Mutating a minibinder against a Desulfobotulus phasin

The target is a phasin protein from Desulfobotulus: MEPKIIAKQILDFQKTLLNNFYTTHAAVQDQGEKITRQILDPLPQVPQQTKDLVHNWITTVRQGQEKVKKFQDESLNRMERFIQETPQN

The starting minibinder is: SREEEVMRELLRVVIEIDRNPIRTLERLVRELGGDTEMVRRIRRLIRAFKRQLREYEERLAAV

A model of the two together, with the target as the first chain:
Amino acid sequence: MEPKIIAKQILDFQKTLLNNFYTTHAAVQDQGEKITRQILDPLPQVPQQTKDLVHNWITTVRQGQEKVKKFQDESLNRMERFIQETPQN
Amino acid sequence: SREEEVMRELLRVVIEIDRNPIRTLERLVRELGGDTEMVRRIRRLIRAFKRQLREYEERLAAV
């Protein structure tokens, strides 16, 4: 019934859903890195340039997601402050 | 009212945020392939984001 409480519930649910996304994305990336270290890196027939490109790709994807996460967290934090500053008696 | 403005802005923010996770997760399902536990976990999460997106779009239209 109270709009501020409803807004807070929406925000909290969004944070929960995003945390599930971040965890899942991280798990996929961790598995890719593990496969690279255990399977690709030991193969002498694979050129070092190829191994380096795969490691760079993994790093790039991880860093890109960290930047998106930072932006999303900042947007939600800004909304949380905005909601708290809205008069509600 | 100010409260309606806050609700509209909140809904716009969360709707916009949801589009990236949905695209990303759908891409991951395509890349991983198969019917693994990880793929099933990802599909459940896609459904959760899509349900939220539909609900909030409907609520935004009503505000």

Every structure and every change in binding described here is predicted, not measured.

1. Do the binder mutations F to I at position 49 and Y to H at position 56 tend to improve or spoil predicted binding? They tend to spoil it, so the starting sequence remains the working design. On the binder's second helix, F49 lies against target L17, L18 and F21, and Y56 against target I10. With smaller side chains the binder shifts, bringing I49 to target W57 and H56 to target F21 and Q65. The larger rings may help hold the helix in place.

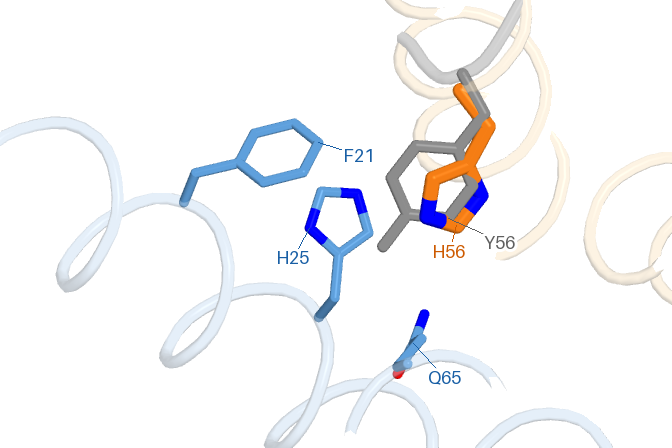
Y to H at position 56 by target F21, H25 and Q65, with the old binder laid onto the new pose (old side chain gray, new orange, target blue). Dashes in these pictures mark polar contacts in a single prediction; the description keeps to bonds found in a majority of the models.

2. Do P to I at position 21 and L to Y at position 28 raise predicted binding? They don't; it stays about level, and neither is kept. On the first helix, I21 retains proline's contact with target F21 and adds L18. Y28 still meets target V28 and forms hydrogen bonds to H25 and Q29. The binder also shifts, and the added contacts bring no evident benefit.

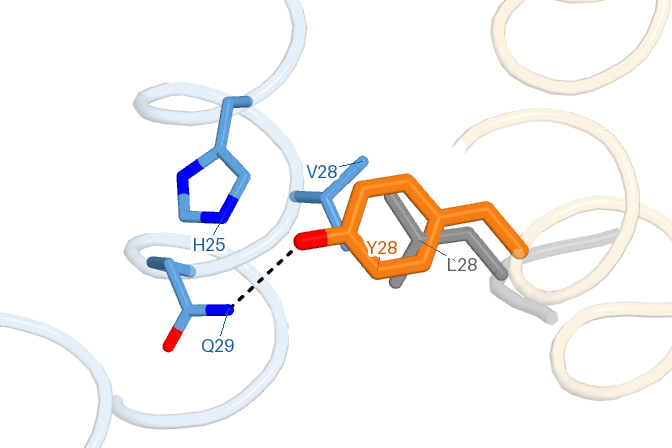
L to Y at position 28, with target H25, V28 and Q29.

3. Which is predicted to bind more tightly, the working design or one with M to F at position 7 and R to T at position 41? The working design, by far. Its M7 rests against target I6, A7 and I10, and its R41 hydrogen-bonds to target T24. The variant cannot be placed reliably, so crowding by the rigid ring and loss of arginine's reach are only possible explanations.

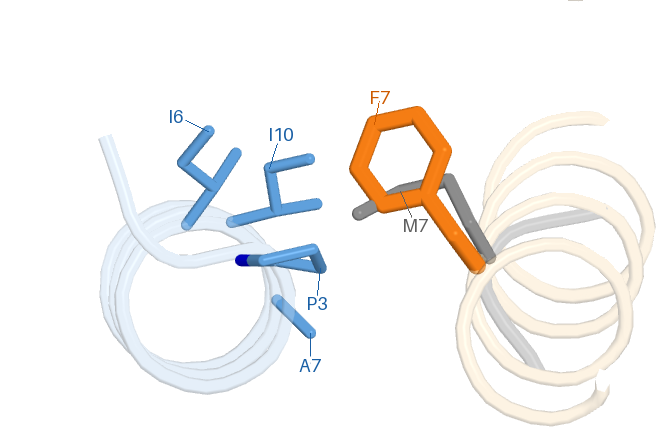
M to F at position 7, with target P3, I6, A7 and I10.

4. Are R to A at position 2 and F to A at position 49 expected to help or harm binding? They harm it greatly in the prediction, leaving no dependable arrangement. Binder R2 only grazes target P87, whereas F49 covers target L17, L18 and F21. Stripping the ring from that hydrophobic patch is the likelier cause, though it is not tested alone.

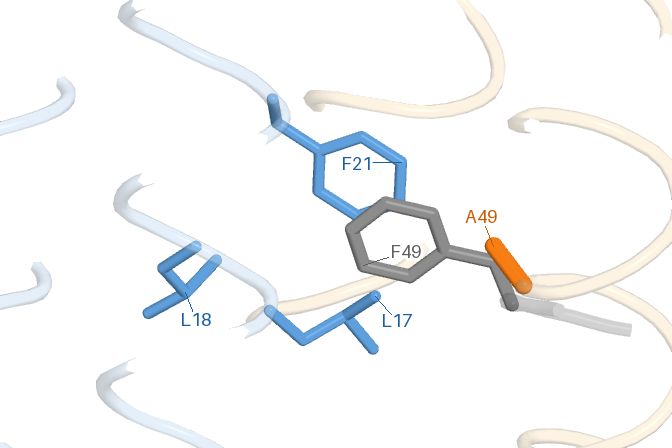
F to A at position 49, with target L17, L18 and F21.

5. Does computed binding rise with M to L at position 7 and R to A at position 54? It does, and this becomes the working design. L7 keeps methionine's contacts with target I6 and A7 and trades I10 for P3, while binder V6 gains target I83. Position 54 makes no lasting contact either way. Leucine may fit this nonpolar patch better, or alanine may steady the helix.

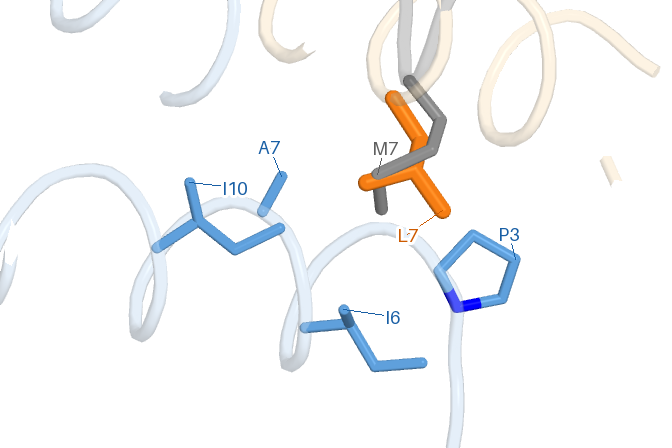
M to L at position 7, with target P3, I6, A7 and I10.

6. Which has the stronger modelled binding, the working design or one with R to E at position 41 and F to Y at position 49? The working design, by a wide margin. E41 loses arginine's hydrogen bond to target T24. Y49 stays against target L17 and F21 and hydrogen-bonds to the L17 backbone, but gives up L18. The lost bond or the cost of burying a hydroxyl could be responsible.

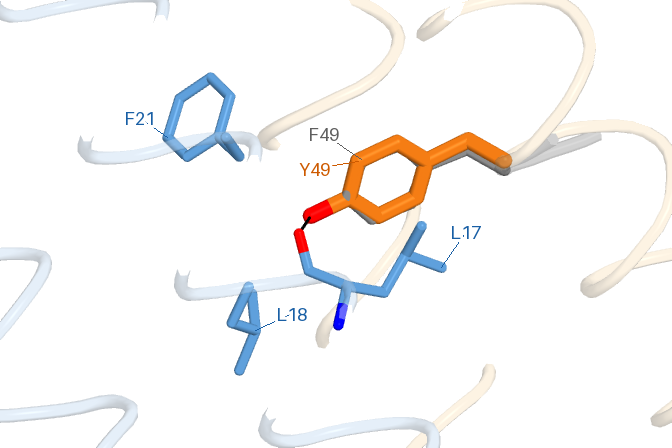
F to Y at position 49, with target L17, L18 and F21.

7. Do E to D at position 3 and L to Y at position 10 improve or spoil predicted binding? They spoil it badly. Binder L10 nestles among target A7, I10, L11 and M79, probably a poor home for a bulky, polar-tipped ring. Aspartate also retains the negative charge that binder E3 holds near target E2. The variant's placement is too uncertain to check either idea.

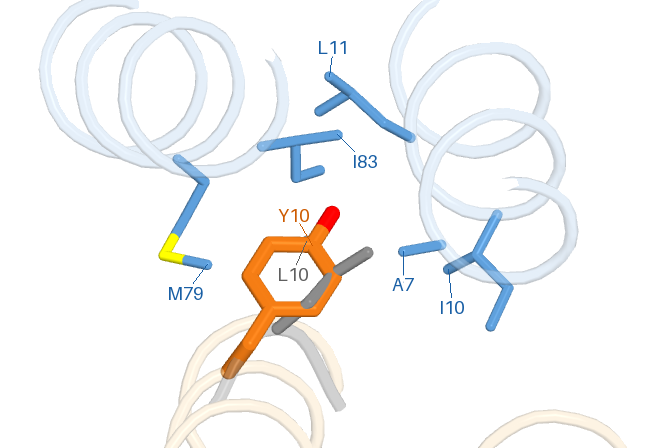
L to Y at position 10, laid onto the earlier pose, with target A7, I10, L11 and M79.

8. Do L to I at position 10 and L to R at position 45 raise predicted affinity? They don't; they lower it sharply. Binder I10 keeps target L11 and M79 and reaches I83, but leaves target A7 and I10. R45 gives up leucine's contact with target F21 and hydrogen-bonds to target T24, which binder R41 releases. Either the altered branching or the added charge may disturb the fit.

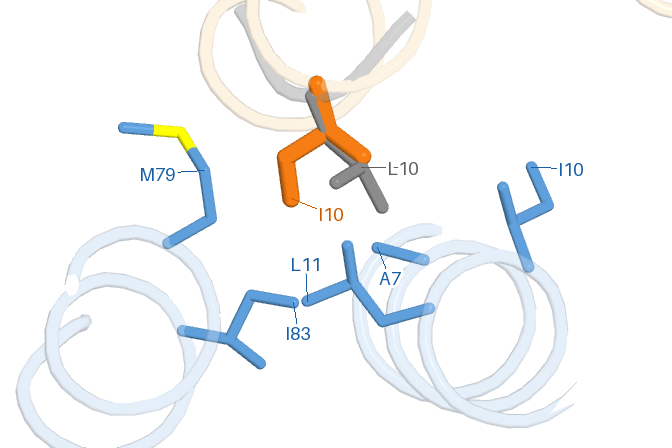
L to I at position 10, with target A7, I10, L11, M79 and I83.

9. Which is expected to bind more tightly, the working design or one with I to Q at position 17 and L to V at position 45? The variant, so both mutations carry forward. Binder I17 touches target L18, Q72 and L76; Q17 keeps L76 and hydrogen-bonds to target Q14. V45 largely withdraws from target N20 and F21, and binder E9 and V13 lose target M79. The new bond may outweigh these losses, but its effect is not isolated.

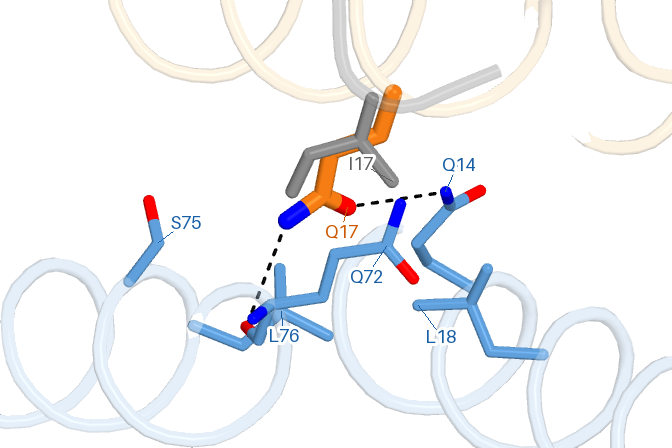
I to Q at position 17, with target Q14, L18, Q72 and L76.

10. Do E to F at position 3 and L to A at position 7 strengthen or weaken computed binding? They weaken it. F3 extends beyond target P3 to K4, A7, I83 and T86, but alanine loses leucine's hold on target P3, I6 and A7. Binder V6 also parts from target I83 and T86. The ring's gains apparently do not cover what its neighbors lose.

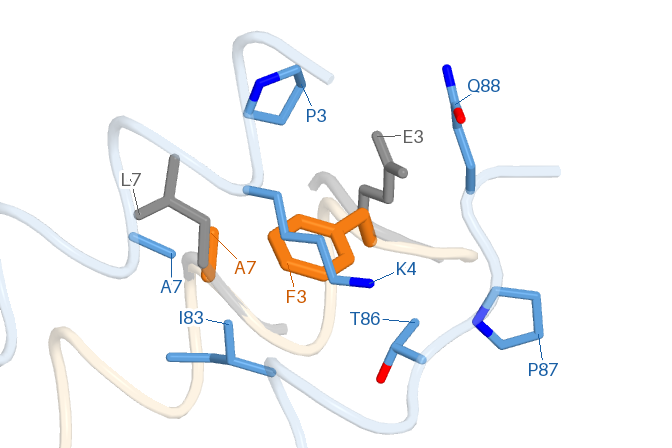
E to F at position 3 and L to A at position 7, with target P3, K4, A7, I83 and T86.

11. Does predicted binding increase with V to E at position 14 and A to V at position 48? No, it falls steeply. Binder V14 sits against target I10 and Q14, while A48 just brushes target L17. The variant docks differently, with E14 skimming the region around target Q65 and V48 meeting target G32 and I35. A charge is plausibly hard to bury where valine sits.

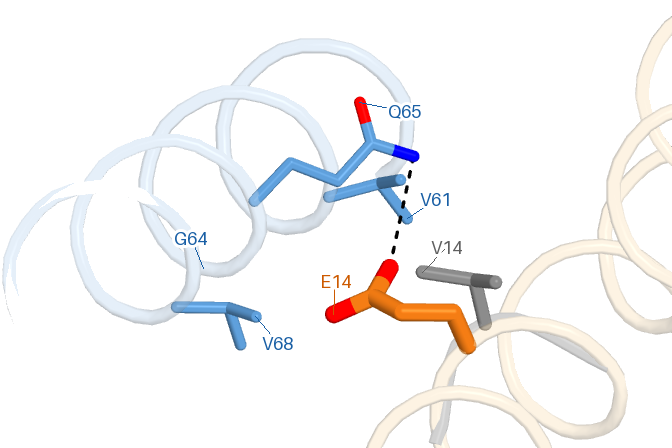
V to E at position 14 by target V61, G64, Q65 and V68, with the old binder laid onto the new pose.

12. Which has the higher predicted affinity, the working design or one with E to Q at position 4 and L to M at position 11? The working design, by a long way. Its E4 lightly touches target P3, and its L11 leans on target I10. Both mutations are chemically mild, yet the variant finds no reliable placement. The contacts do not explain so large a drop.

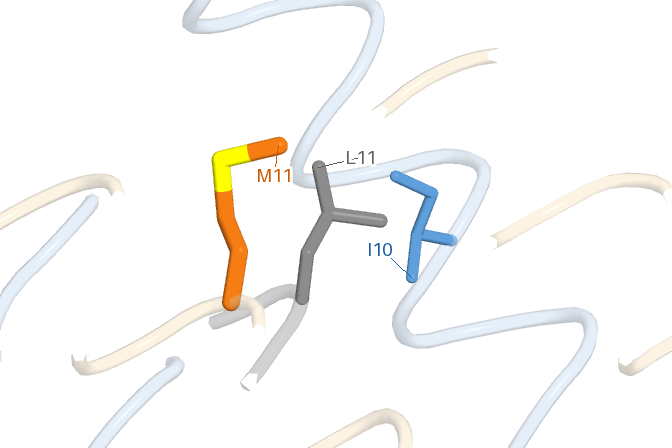
L to M at position 11, laid onto the earlier pose, with target I10.

13. Do E to A at position 3 and P to I at position 21 tend to improve or spoil modelled binding? They tend to improve it, and both join the working design. A3 still touches target P3 but no longer puts a negative charge near target E2. I21 stays on target F21, and binder E9 and V13 regain target M79. Relief of repulsion is a plausible reason, though replacing proline may also matter.

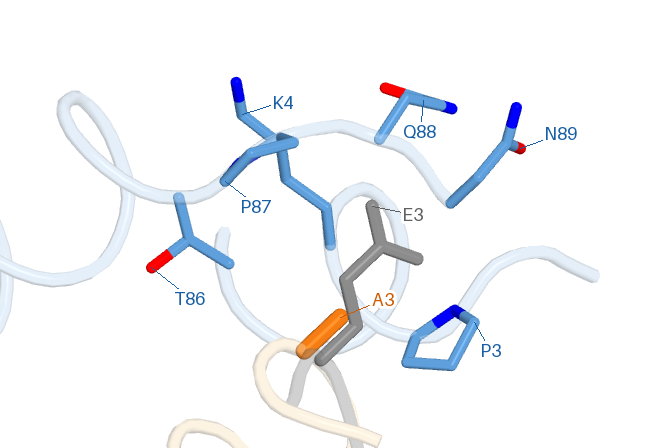
E to A at position 3, with target P3, K4, T86 and P87.

14. Do R to F at position 2 and L to M at position 10 raise predicted binding? They don't; they lower it. The binder settles differently: M10 leaves leucine's pocket for target F21, Y22 and Q65, and F2 meets target Q72, whereas R2 only grazes target T86. Flexible methionine may anchor the original arrangement less well, or the new ring may favor another surface.

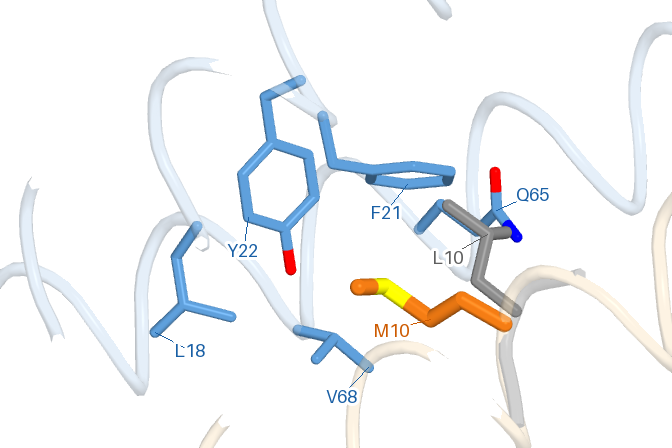
L to M at position 10 by target F21, Y22 and Q65, with the old binder laid onto the new pose.

15. Which is computed to bind more tightly, the working design or one with L to F at position 7 and D to L at position 18? The working design, by far. Its L7 fits against target P3, I6 and A7, and its D18 forms a hydrogen bond to target Q14 that a leucine side chain cannot make. The variant relocates, with F7 on target F21 and V68 and binder L18 on target W57. Losing a polar anchor while adding nonpolar bulk may make the fit less specific.

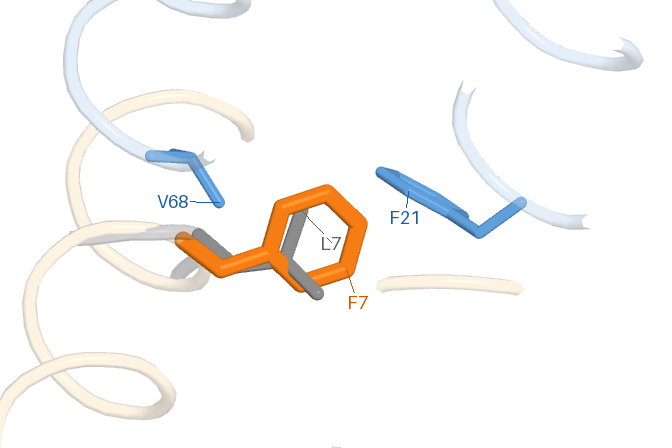
L to F at position 7 by target F21 and V68, with the old binder laid onto the new pose.

16. Do Q to D at position 52 and Y to R at position 56 help or harm predicted binding? They seem to do neither, and the working design stands. Like glutamine, D52 lies along target F13 and L17. R56 keeps target I10 but loses tyrosine's hydrogen bond to target Q14. This end of the second helix appears fairly tolerant.

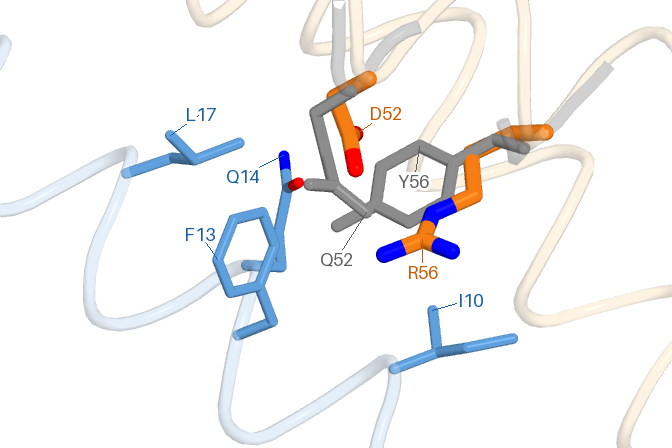
Q to D at position 52 and Y to R at position 56, with target I10, F13, Q14 and L17.

17. Does modelled binding rise with L to F at position 10 and L to M at position 25? No, it drops greatly. M25 keeps leucine's contact with target F21, while F10 exchanges target L11 for I83. The binder shifts, its E4, V6 and E9 losing target P3, I83 and M79 respectively. The ring may be too large for the pocket, pushing the helix aside.

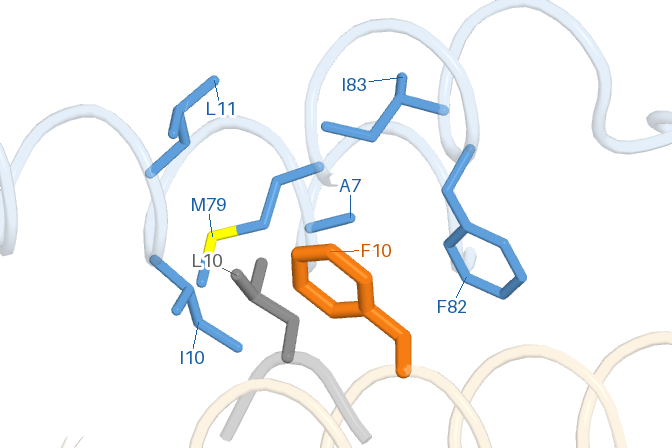
L to F at position 10, with target A7, I10, L11, M79 and I83.

18. Which is predicted to bind better, the working design or one with I to M at position 21 and F to M at position 49? The working design. M21 keeps target F21 and adds L18, but M49 scarcely reaches target L17, where phenylalanine covers both L17 and F21. The slender chain probably cannot replace the ring's broad face.

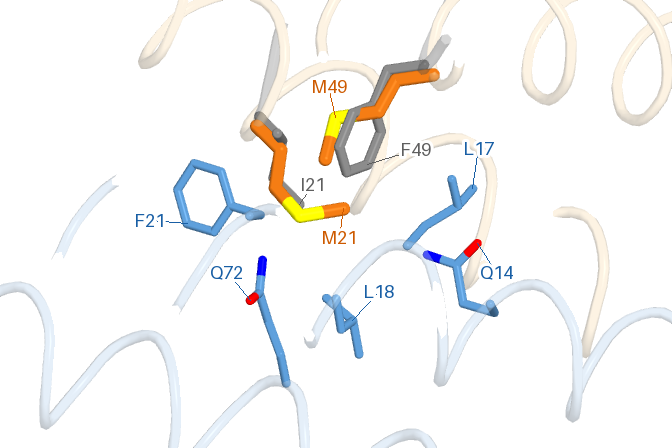
I to M at position 21 and F to M at position 49, with target L17, L18 and F21.

The best overall is design 13, predicted to bind far better than the start, with a confidently modelled interface. It carries A3, L7, Q17, I21, V45 and A54: SRAEEVLRELLRVVIEQDRNIIRTLERLVRELGGDTEMVRRIRRVIRAFKRQLAEYEERLAAV

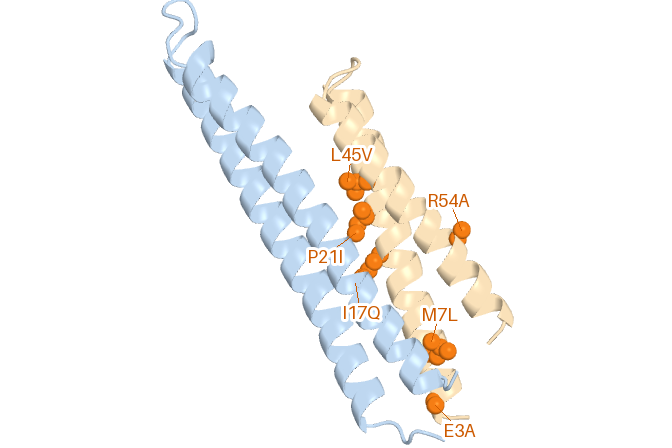
The final complex, with the target pale blue, the binder pale orange and side chains that differ from the start as orange spheres.

What does this target want from a binder? The predictions favor closely fitted nonpolar side chains along its helices. Binder L7 meets target P3, I6 and A7; binder L10 sits among target A7, I10, L11 and M79; and binder V6 covers target F82, I83 and T86. Binder F49 spans target L17 and F21, with binder I21, T24 and L25 also gathered around that target ring. Target Q14 is best served by polar partners, here binder Q17, D18 and Y56, although the tyrosine appears replaceable. A small, neutral residue suits binder position 3, near target E2.

The predictions disfavor designs that replace binder L10 or F49, put phenylalanine or alanine at position 7, add charge at 14, or make 18 nonpolar. Designs that change binder L11 or R41 also fare poorly. Because the mutations come in pairs, each preference for a single position remains an inference.